The target was a protein of the protease inhibitor I42 family. Its binding site was a largely hydrophobic surface, rich in aromatic residues and formed mainly by strands and loops.

Target sequence: MRRFLCCCIAAFGLSPNCWADKVLTQLEHQKTVVLKPKESLTVKLPTNPSTGYLWFLESSDTQADTLQLTQDWKFIPRDKNQRQPIGDTTWRFTAKQAGEVTLRFIYRKPWQGPEIEPLDIREYRLVVSEQG

Starting nanobody sequence: EVQLVESGGGLVQPGGSLRLSCAASGFTDDNYFIGWFRQAPGQEREFVALIFWLFGLADYSDSAKGRFTISRDNAKNTVYLQMNSLKPEDTGVYFCAANSIERGGRKPEAYAYWGQGTQVTVSS

Predicted starting complex, target first:
């Protein structure tokens, strides 16, 4: 029964186990994304650690009442056998109460403090709404 | 529980070399910094070098650049500080410290875990 393909989700009604997270990449920079309460969101940012730069979430932009961080910073290499793997840095969130949150991710060297301007930024406006 | 144990300190003449080791245990993932700090009597702890374990990315203080090298051995869960061209002003207690990636940095206050220290004395 679980072997049924997660195909044609719109055709067969709703199952939480068939739904993938909404995914935000660098391509959704400055876009607004609407979530319903209890929906999950993944942010996935391409990262090449050999450059010395990594993506980080600015903690001041996280709102626990509206959006819960359920997986913090995690790097997923595309090929674990490479000496200097390229991959994606990921975060997961779950929508909670209705509201609005701006997530801001910064690209910097991991030892830099907040006084140093980041090399790059990705921002996403998230709206959690009962009506979706 | 995170534990850090330094070793390799000693007495050396100016211009000499020492290799410090920091054996690390108790981490749940590879997303952490290991830093070396040093403290002379009556002084605050001073940043020497750090390494981000997952990728081996390293940073050095100005006084360490060109003379010291930080490295890691994944099989032994150990960080090394190779110190060359040692000077009397390098004398002090060297501490290994660690913290998670979200709080990495050159400041001692950014580090949650500390070893007991190992003495380095550079003297004629």
């Amino acid at each position: 029964m679980r072997r049924f393909l997660c195909c044609c989700i719109a055709a067969f009604g709703l199952s939480p186990n068939c739904w993938a997270d909404k995914v935000l990449t660098q391509l959704e920079h400055q876009k607004t994304v609407v979530l319903k309460p209890k929906e999950s969101l993944t942010v996935k940012l391409p990262t090449n650690p050999s450059t010395g730069y990594l993506w980080f979430l600015e903690s001041s932009d996280t709102q626990a009442d509206t959006l819960q961080l359920t997986q913090d910073w995690k790097f997923i290499p595309r090929d674990k056998n490479q000496r200097q793997p390229i991959g994606d840095t990921t975060w997961r969130f779950t929508a909670k109460q209705a509201g609005e949150v701006t997530l801001r991710f910064i690209y910097r060297k991991p030892w830099q403090g907040p006084e140093i301007e980041p090399l790059d930024i990705r921002e996403y406006r998230l709206v959690v709404s009962e009506q979706g | 529980e995170v534990q850090l144990v330094e070793s390799g300190g000693g007495l050396v003449q100016p211009g000499g070399s020492l290799r410090l080791s920091c054996a690390a245990s108790g981490f749940t993932d590879d997303n952490y910094f290991i830093g070396w700090f040093r403290q002379a009597p009556g002084q605050e702890r001073e940043f020497v070098a750090l390494i981000f374990w997952l990728f081996g990315l390293a940073d050095y203080s100005d006084s360490a650049k060109g003379r010291f090298t930080i490295s890691r051995d994944n099989a032994k869960n150990t960080v090394y500080l190779q110190m060359n061209s040692l000077k009397p002003e390098d004398t002090g207690v060297y501490f290994c410290a660690a913290n998670s990636i979200e709080r990495g940095g050159r400041k001692p206050e950014a580090y949650a875990y500390w070893g007991q220290g190992t003495q380095v004395t550079v003297s004629s």

Residues were numbered sequentially along each chain, not by an antibody scheme. The nanobody's CDR2 lay across target P49, G52, L54, W73, F75 and W111, while CDR1 reached target W73 and P110, and CDR3 met target F56 and W73. All structures and outcomes came from computational prediction, and none from an assay.

## Design 1

F33->V/D59->L was flagged as probably binding far more loosely than the starting design, the initial running best. Binder F33 had rested on target P110, and binder D59 had hydrogen-bonded to target W111, which a leucine side chain cannot do. No reliable complex emerged, and the two effects could not be separated.

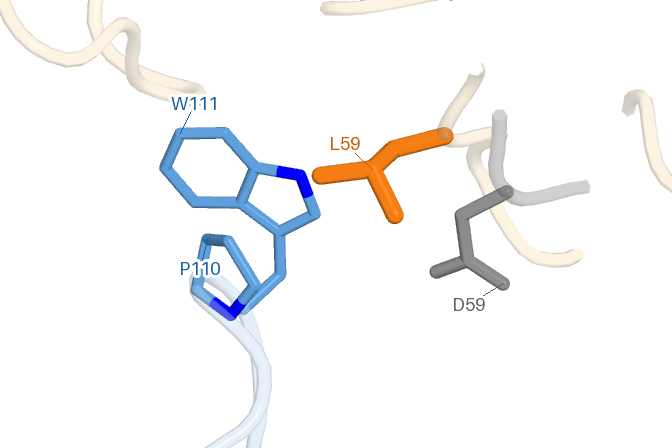
D59->L is shown beside target P110 and W111, with the old side chain gray, the new one orange and target residues blue. The close-ups each come from a single predicted structure, whose polar contacts are dashed; a bond that most other predictions lack is treated as absent in the text.

## Design 2

F55->W/A58->L seemed to hurt predicted binding severely, leaving the nanobody's placement uncertain. Binder F55 had nestled among target P49, L54, W73 and F75, whereas binder A58 had only grazed target W111. Either larger side chain may have crowded the interface.

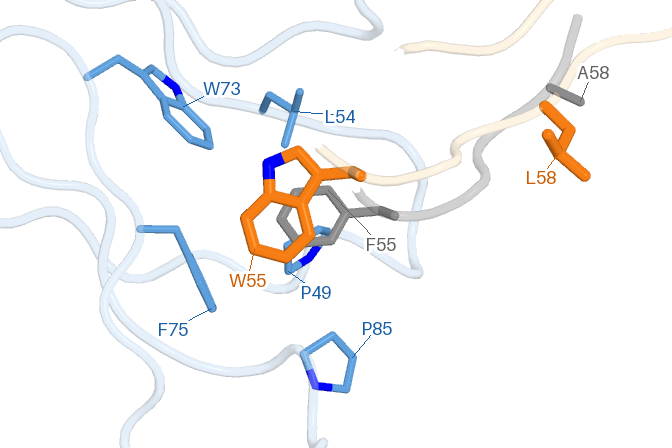
F55->W/A58->L is shown with target P49, L54, W73 and F75.

## Design 3

Set against the running best, L50->I was judged equivalent in predicted binding and was not kept. Both isomers lay against target W111, suggesting some tolerance for branching there.

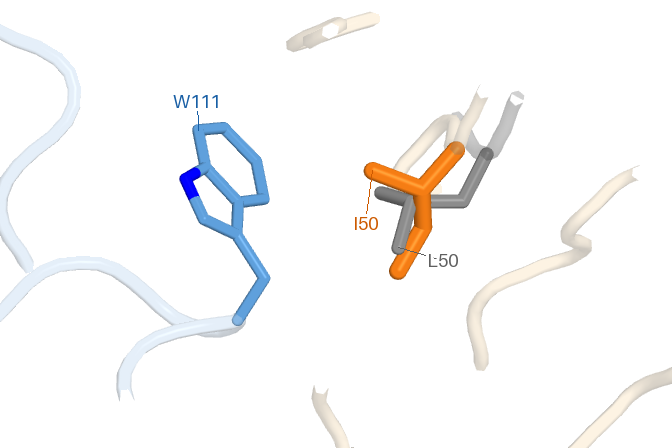
L50->I is shown beside target W111.

## Design 4

For L54->F/L57->Y, predicted binding was down. Binder L54 had contacted target W73, and binder L57 had covered target G52 and W111. Aromatic rings may have been too bulky, although there was no dependable structure to confirm this.

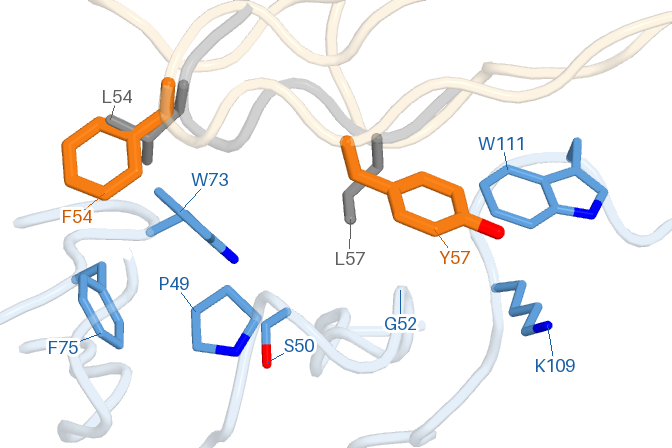
L54->F/L57->Y is shown with target G52, W73, F75 and W111.

## Design 5

The F33->I variant was predicted to bind less tightly than the running best. It removed the ring that had lain on target P110, a generally favorable pairing, but the modelled complex was too uncertain to establish the cause.

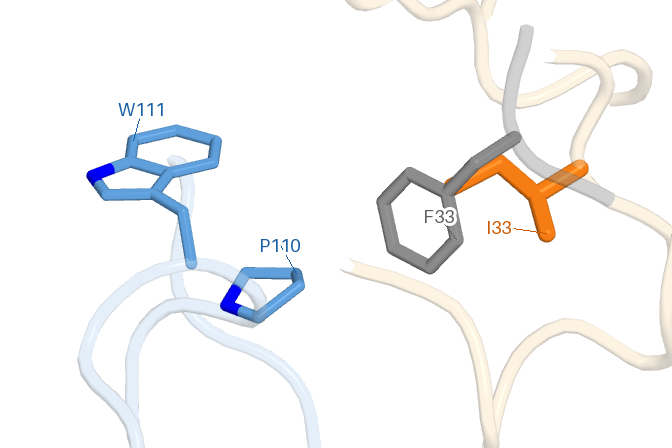
F33->I is shown beside target P110 and W111.

## Design 6

The binder bearing F33->I/E102->Y was expected to engage about as tightly as the running best and was not retained. Binder E102 had sat near the like-charged target D72. Tyrosine instead contacted target F56 and P110, hydrogen-bonding to the proline's backbone, while binder I33 made no consistent contact.

The nanobody shifted: its D29 formed a salt bridge with target K74, and its N31 moved from target W73 to K74 and the F75 backbone. Binder L50 and L54 lost target W111 and W73, respectively. Relative to design 5, tyrosine recovered the deficit, apparently through this rearrangement.

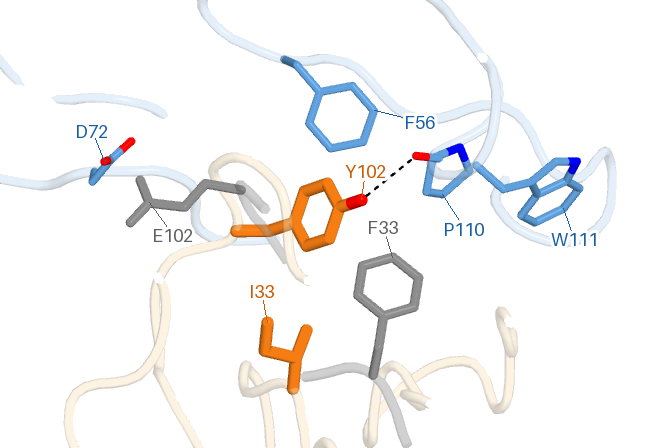
F33->I/E102->Y is shown with target F56, D72, P110 and W111.

## Design 7

Prediction marked F55->L/I101->G as probably far looser than the running best, with no trustworthy bound arrangement. The mutations removed both the binder's ring at 55 and the side chain that had met target F56 and W73, plausibly sacrificing too much hydrophobic packing.

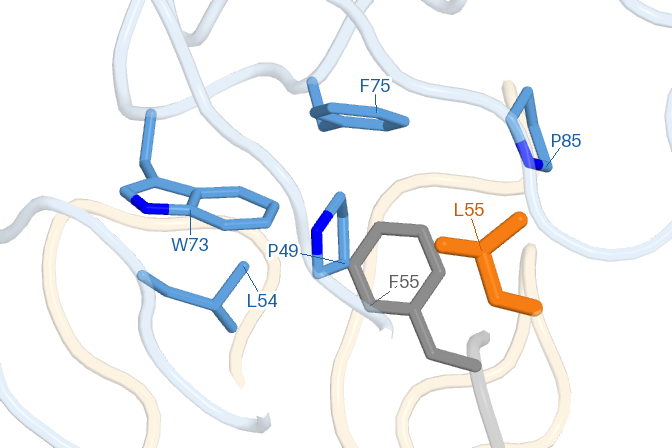
F55->L is shown among target P49, L54, W73 and F75.

## Design 8

L54->I appeared to weaken computed binding. The binder's leucine had leaned on target W73. Branching nearer the backbone may have fitted poorly in this setting, but the variant could not be placed with confidence.

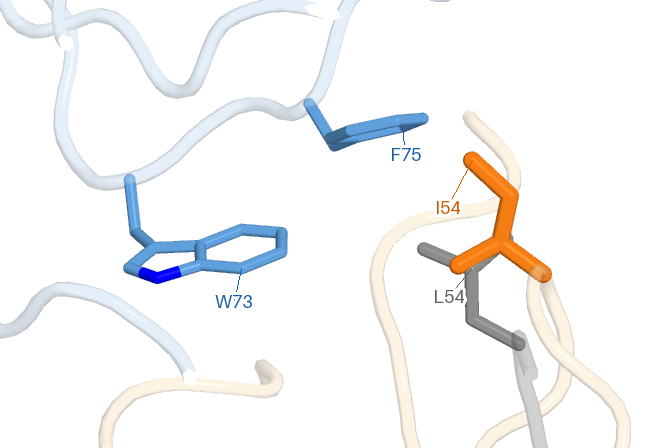
Binder L54->I is shown beside target W73 and F75.

## Design 9

F52->T/L54->I was judged better in predicted binding and became the running best. Binder F52 had touched target L54, whereas threonine met target P110, and binder I54 reached target F75 as well as W73. Binder L57 exchanged target W111 for target L54 and P110, and binder E102 gained target F56.

Because L54->I alone had fared worse, F52->T made the difference in this pairing, perhaps because the smaller residue let CDR2 settle more closely.

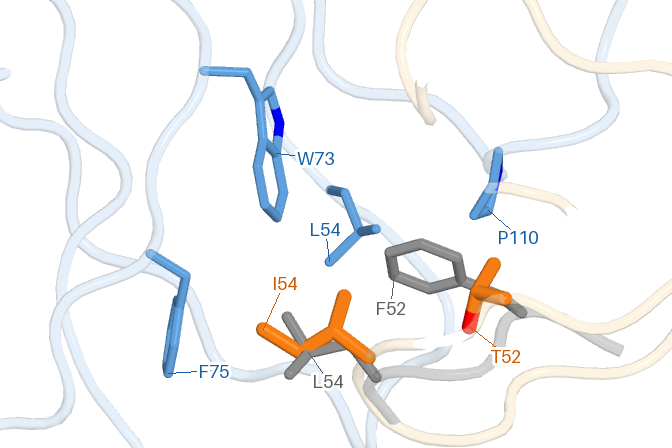
F52->T/L54->I is shown with target L54, W73, F75 and P110.

## Design 10

With L50->I/L57->Y, predicted binding fell sharply and no credible complex formed. Binder L50 had contacted target W111, and binder L57 target G52, L54 and P110. Tyrosine's bulk was the likelier cause, although L50->I had been neutral only in the earlier background.

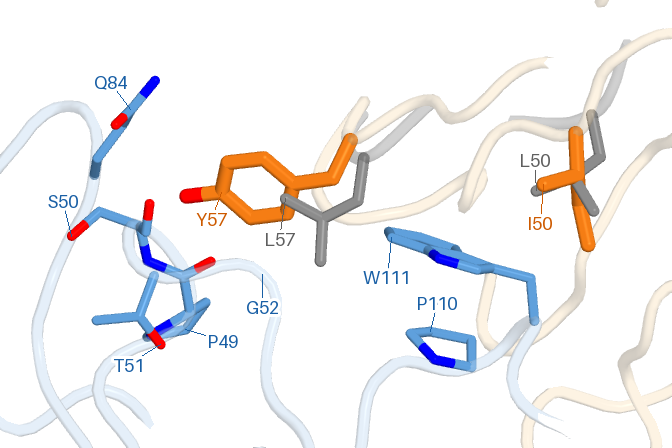
L50->I/L57->Y is shown with target P49, G52, P110 and W111.

## Design 11

The E102->Y variant was computed to bind far less tightly than the running best. Tyrosine kept glutamate's packing against target F56 and W73 and its backbone hydrogen bond to target R108, and replaced the like-charge contact with target D72 by a hydrogen bond. Binder I101 also gained target L54. These seemingly favorable contacts did not explain the loss.

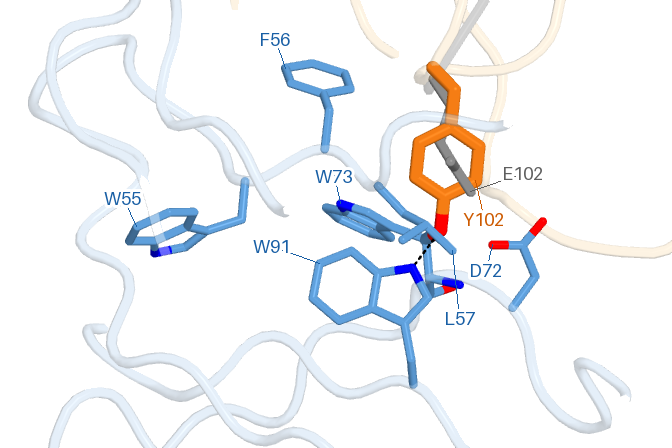
E102->Y is shown with target F56, D72 and W73.

## Design 12

The binder carrying I54->Y was expected to hold the target far more weakly than the running best. Isoleucine had fitted against target W73 and F75, where a large ring with a polar tip may have lacked room. The variant's position remained unresolved.

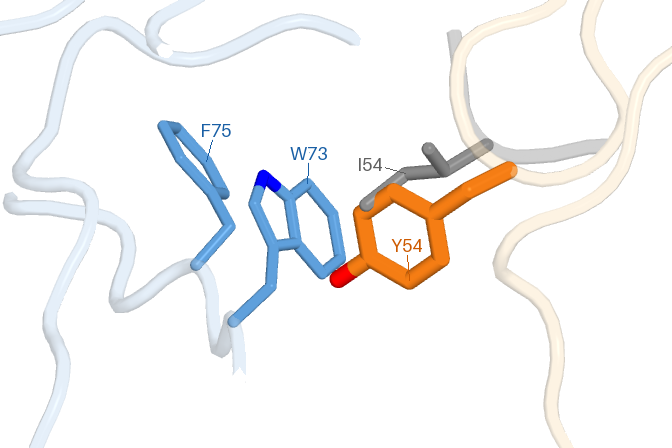
I54->Y is shown beside target W73 and F75.

## Design 13

D59->W was flagged in prediction as probably much looser than the running best. The short aspartate had lain against target W111. An indole may have obstructed that approach, though no reliable structure was obtained.

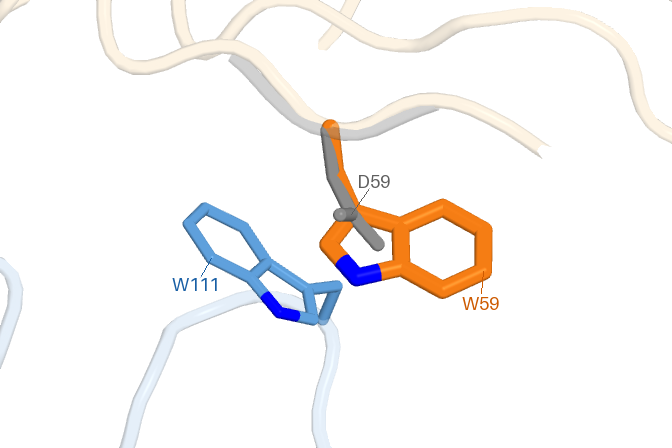
D59->W is shown beside target W111, with the variant laid onto the earlier design's pose.

## Design 14

L57->I/E102->Q seemed to damage modelled binding greatly and gave no convincing complex. Binder L57 had packed against target G52, L54 and P110, and binder E102 against target F56 and W73. Removing the charge near target D72 was evidently insufficient, and neither mutation could be blamed alone.

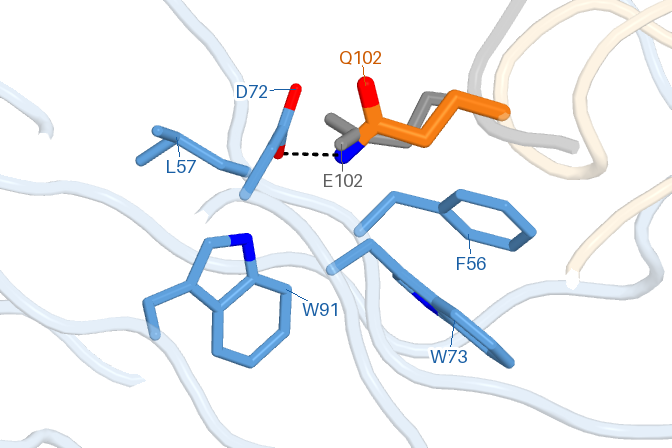
E102->Q is shown with target F56, D72 and W73.

## Design 15

Compared with the running best, F33->I was judged better in predicted binding and was carried forward. Phenylalanine had contacted target P110 and W111, whereas isoleucine merely brushed P110, so added contact did not explain the gain. The same mutation had been unfavorable in design 5, suggesting that a smaller residue helped once CDR2 had changed.

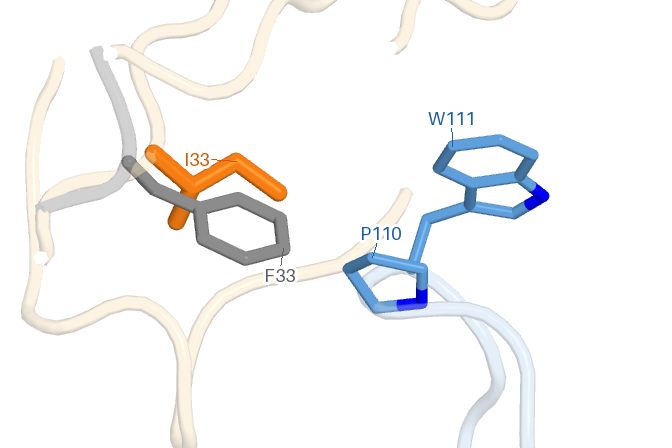
F33->I is shown beside target P110 and W111.

## Design 16

For N31->K/E102->S, predicted binding was up, and both mutations entered the running best. Lysine preserved asparagine's packing on target W73 and the hydrogen bond to its backbone. Serine kept target F56 and the backbone hydrogen bond to target R108, although both it and binder I101 lost target W73. Relief of repulsion from target D72 without added bulk may have helped, but neither mutation was tested alone.

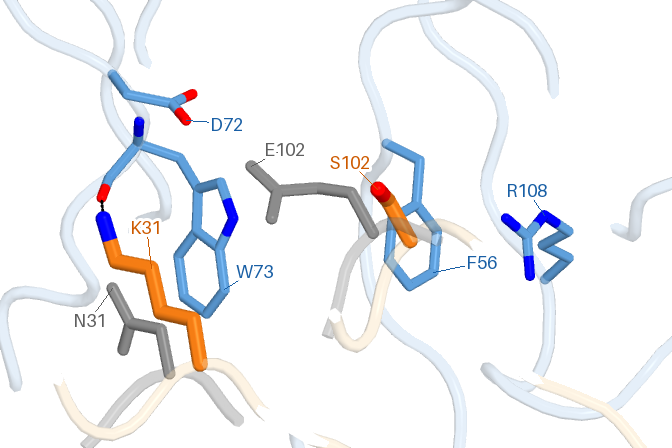
N31->K/E102->S is shown with target F56, D72, W73 and R108.

## Design 17

The I54->L/L57->S variant was predicted to bind less tightly than the running best and was set aside. Binder residue 54 still met target W73. Binder L57 had covered target G52, L54 and W111, but serine only skimmed target P49, G52 and W111. Binder T52 lost target P110, and binder I101 traded target F56 for target L54. Reduced hydrophobic packing at 57 was a plausible cause, though not an isolated one.

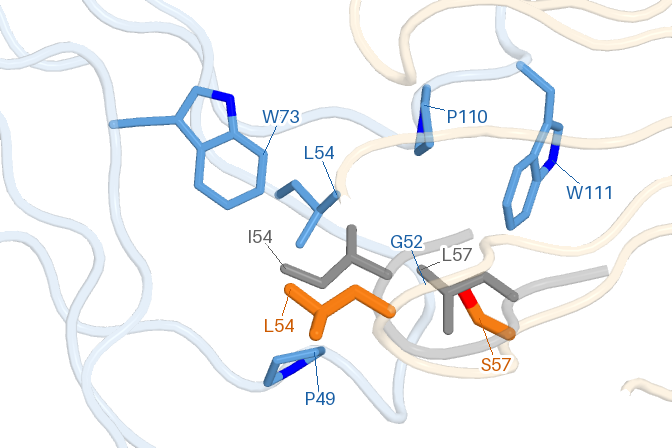
I54->L/L57->S is shown with target G52, L54, W73 and W111.

## What the predictions favored

Design 16 was the best overall, with far better predicted binding than the start and a confidently modelled interface. It carried N31->K/F33->I/F52->T/L54->I/E102->S.

Final sequence: EVQLVESGGGLVQPGGSLRLSCAASGFTDDKYIIGWFRQAPGQEREFVALITWIFGLADYSDSAKGRFTISRDNAKNTVYLQMNSLKPEDTGVYFCAANSISRGGRKPEAYAYWGQGTQVTVSS

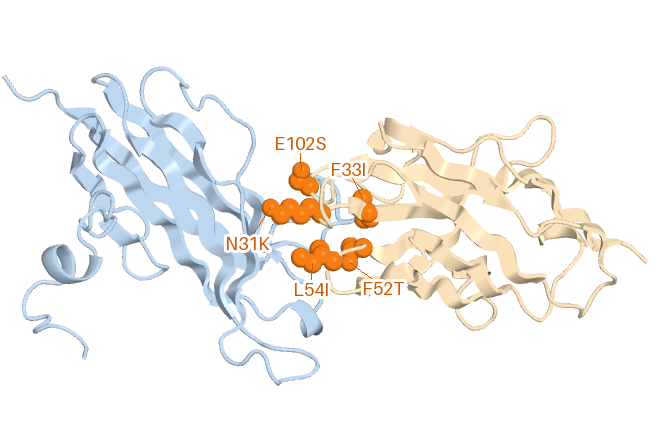
The final complex is shown with the target pale blue, the binder pale orange and the side chains that differ from the start as orange spheres.

The predictions favored a closely fitted hydrophobic CDR2: phenylalanine at binder 55 against target P49, L54, W73 and F75, isoleucine at 54 against target W73, and leucine at 57 across target G52, L54 and W111. The binder's small T52 met target P110, while its L50 and hydrogen-bonding D59 held target W111. Around this core, binder K31 engaged target W73, aliphatic I101 covered target F56 and P110, and small, neutral S102 kept a backbone hydrogen bond to target R108.

The predictions disfavored tyrosine at binder 54 and tryptophan at 59, as well as tyrosine at 102 once CDR2 had changed. Every variant replacing binder F55, L57 or I101 also fared worse, though always alongside a second mutation. Isoleucine at binder 33 or 54 was favored only in designs containing T52, so these side chains were best chosen together.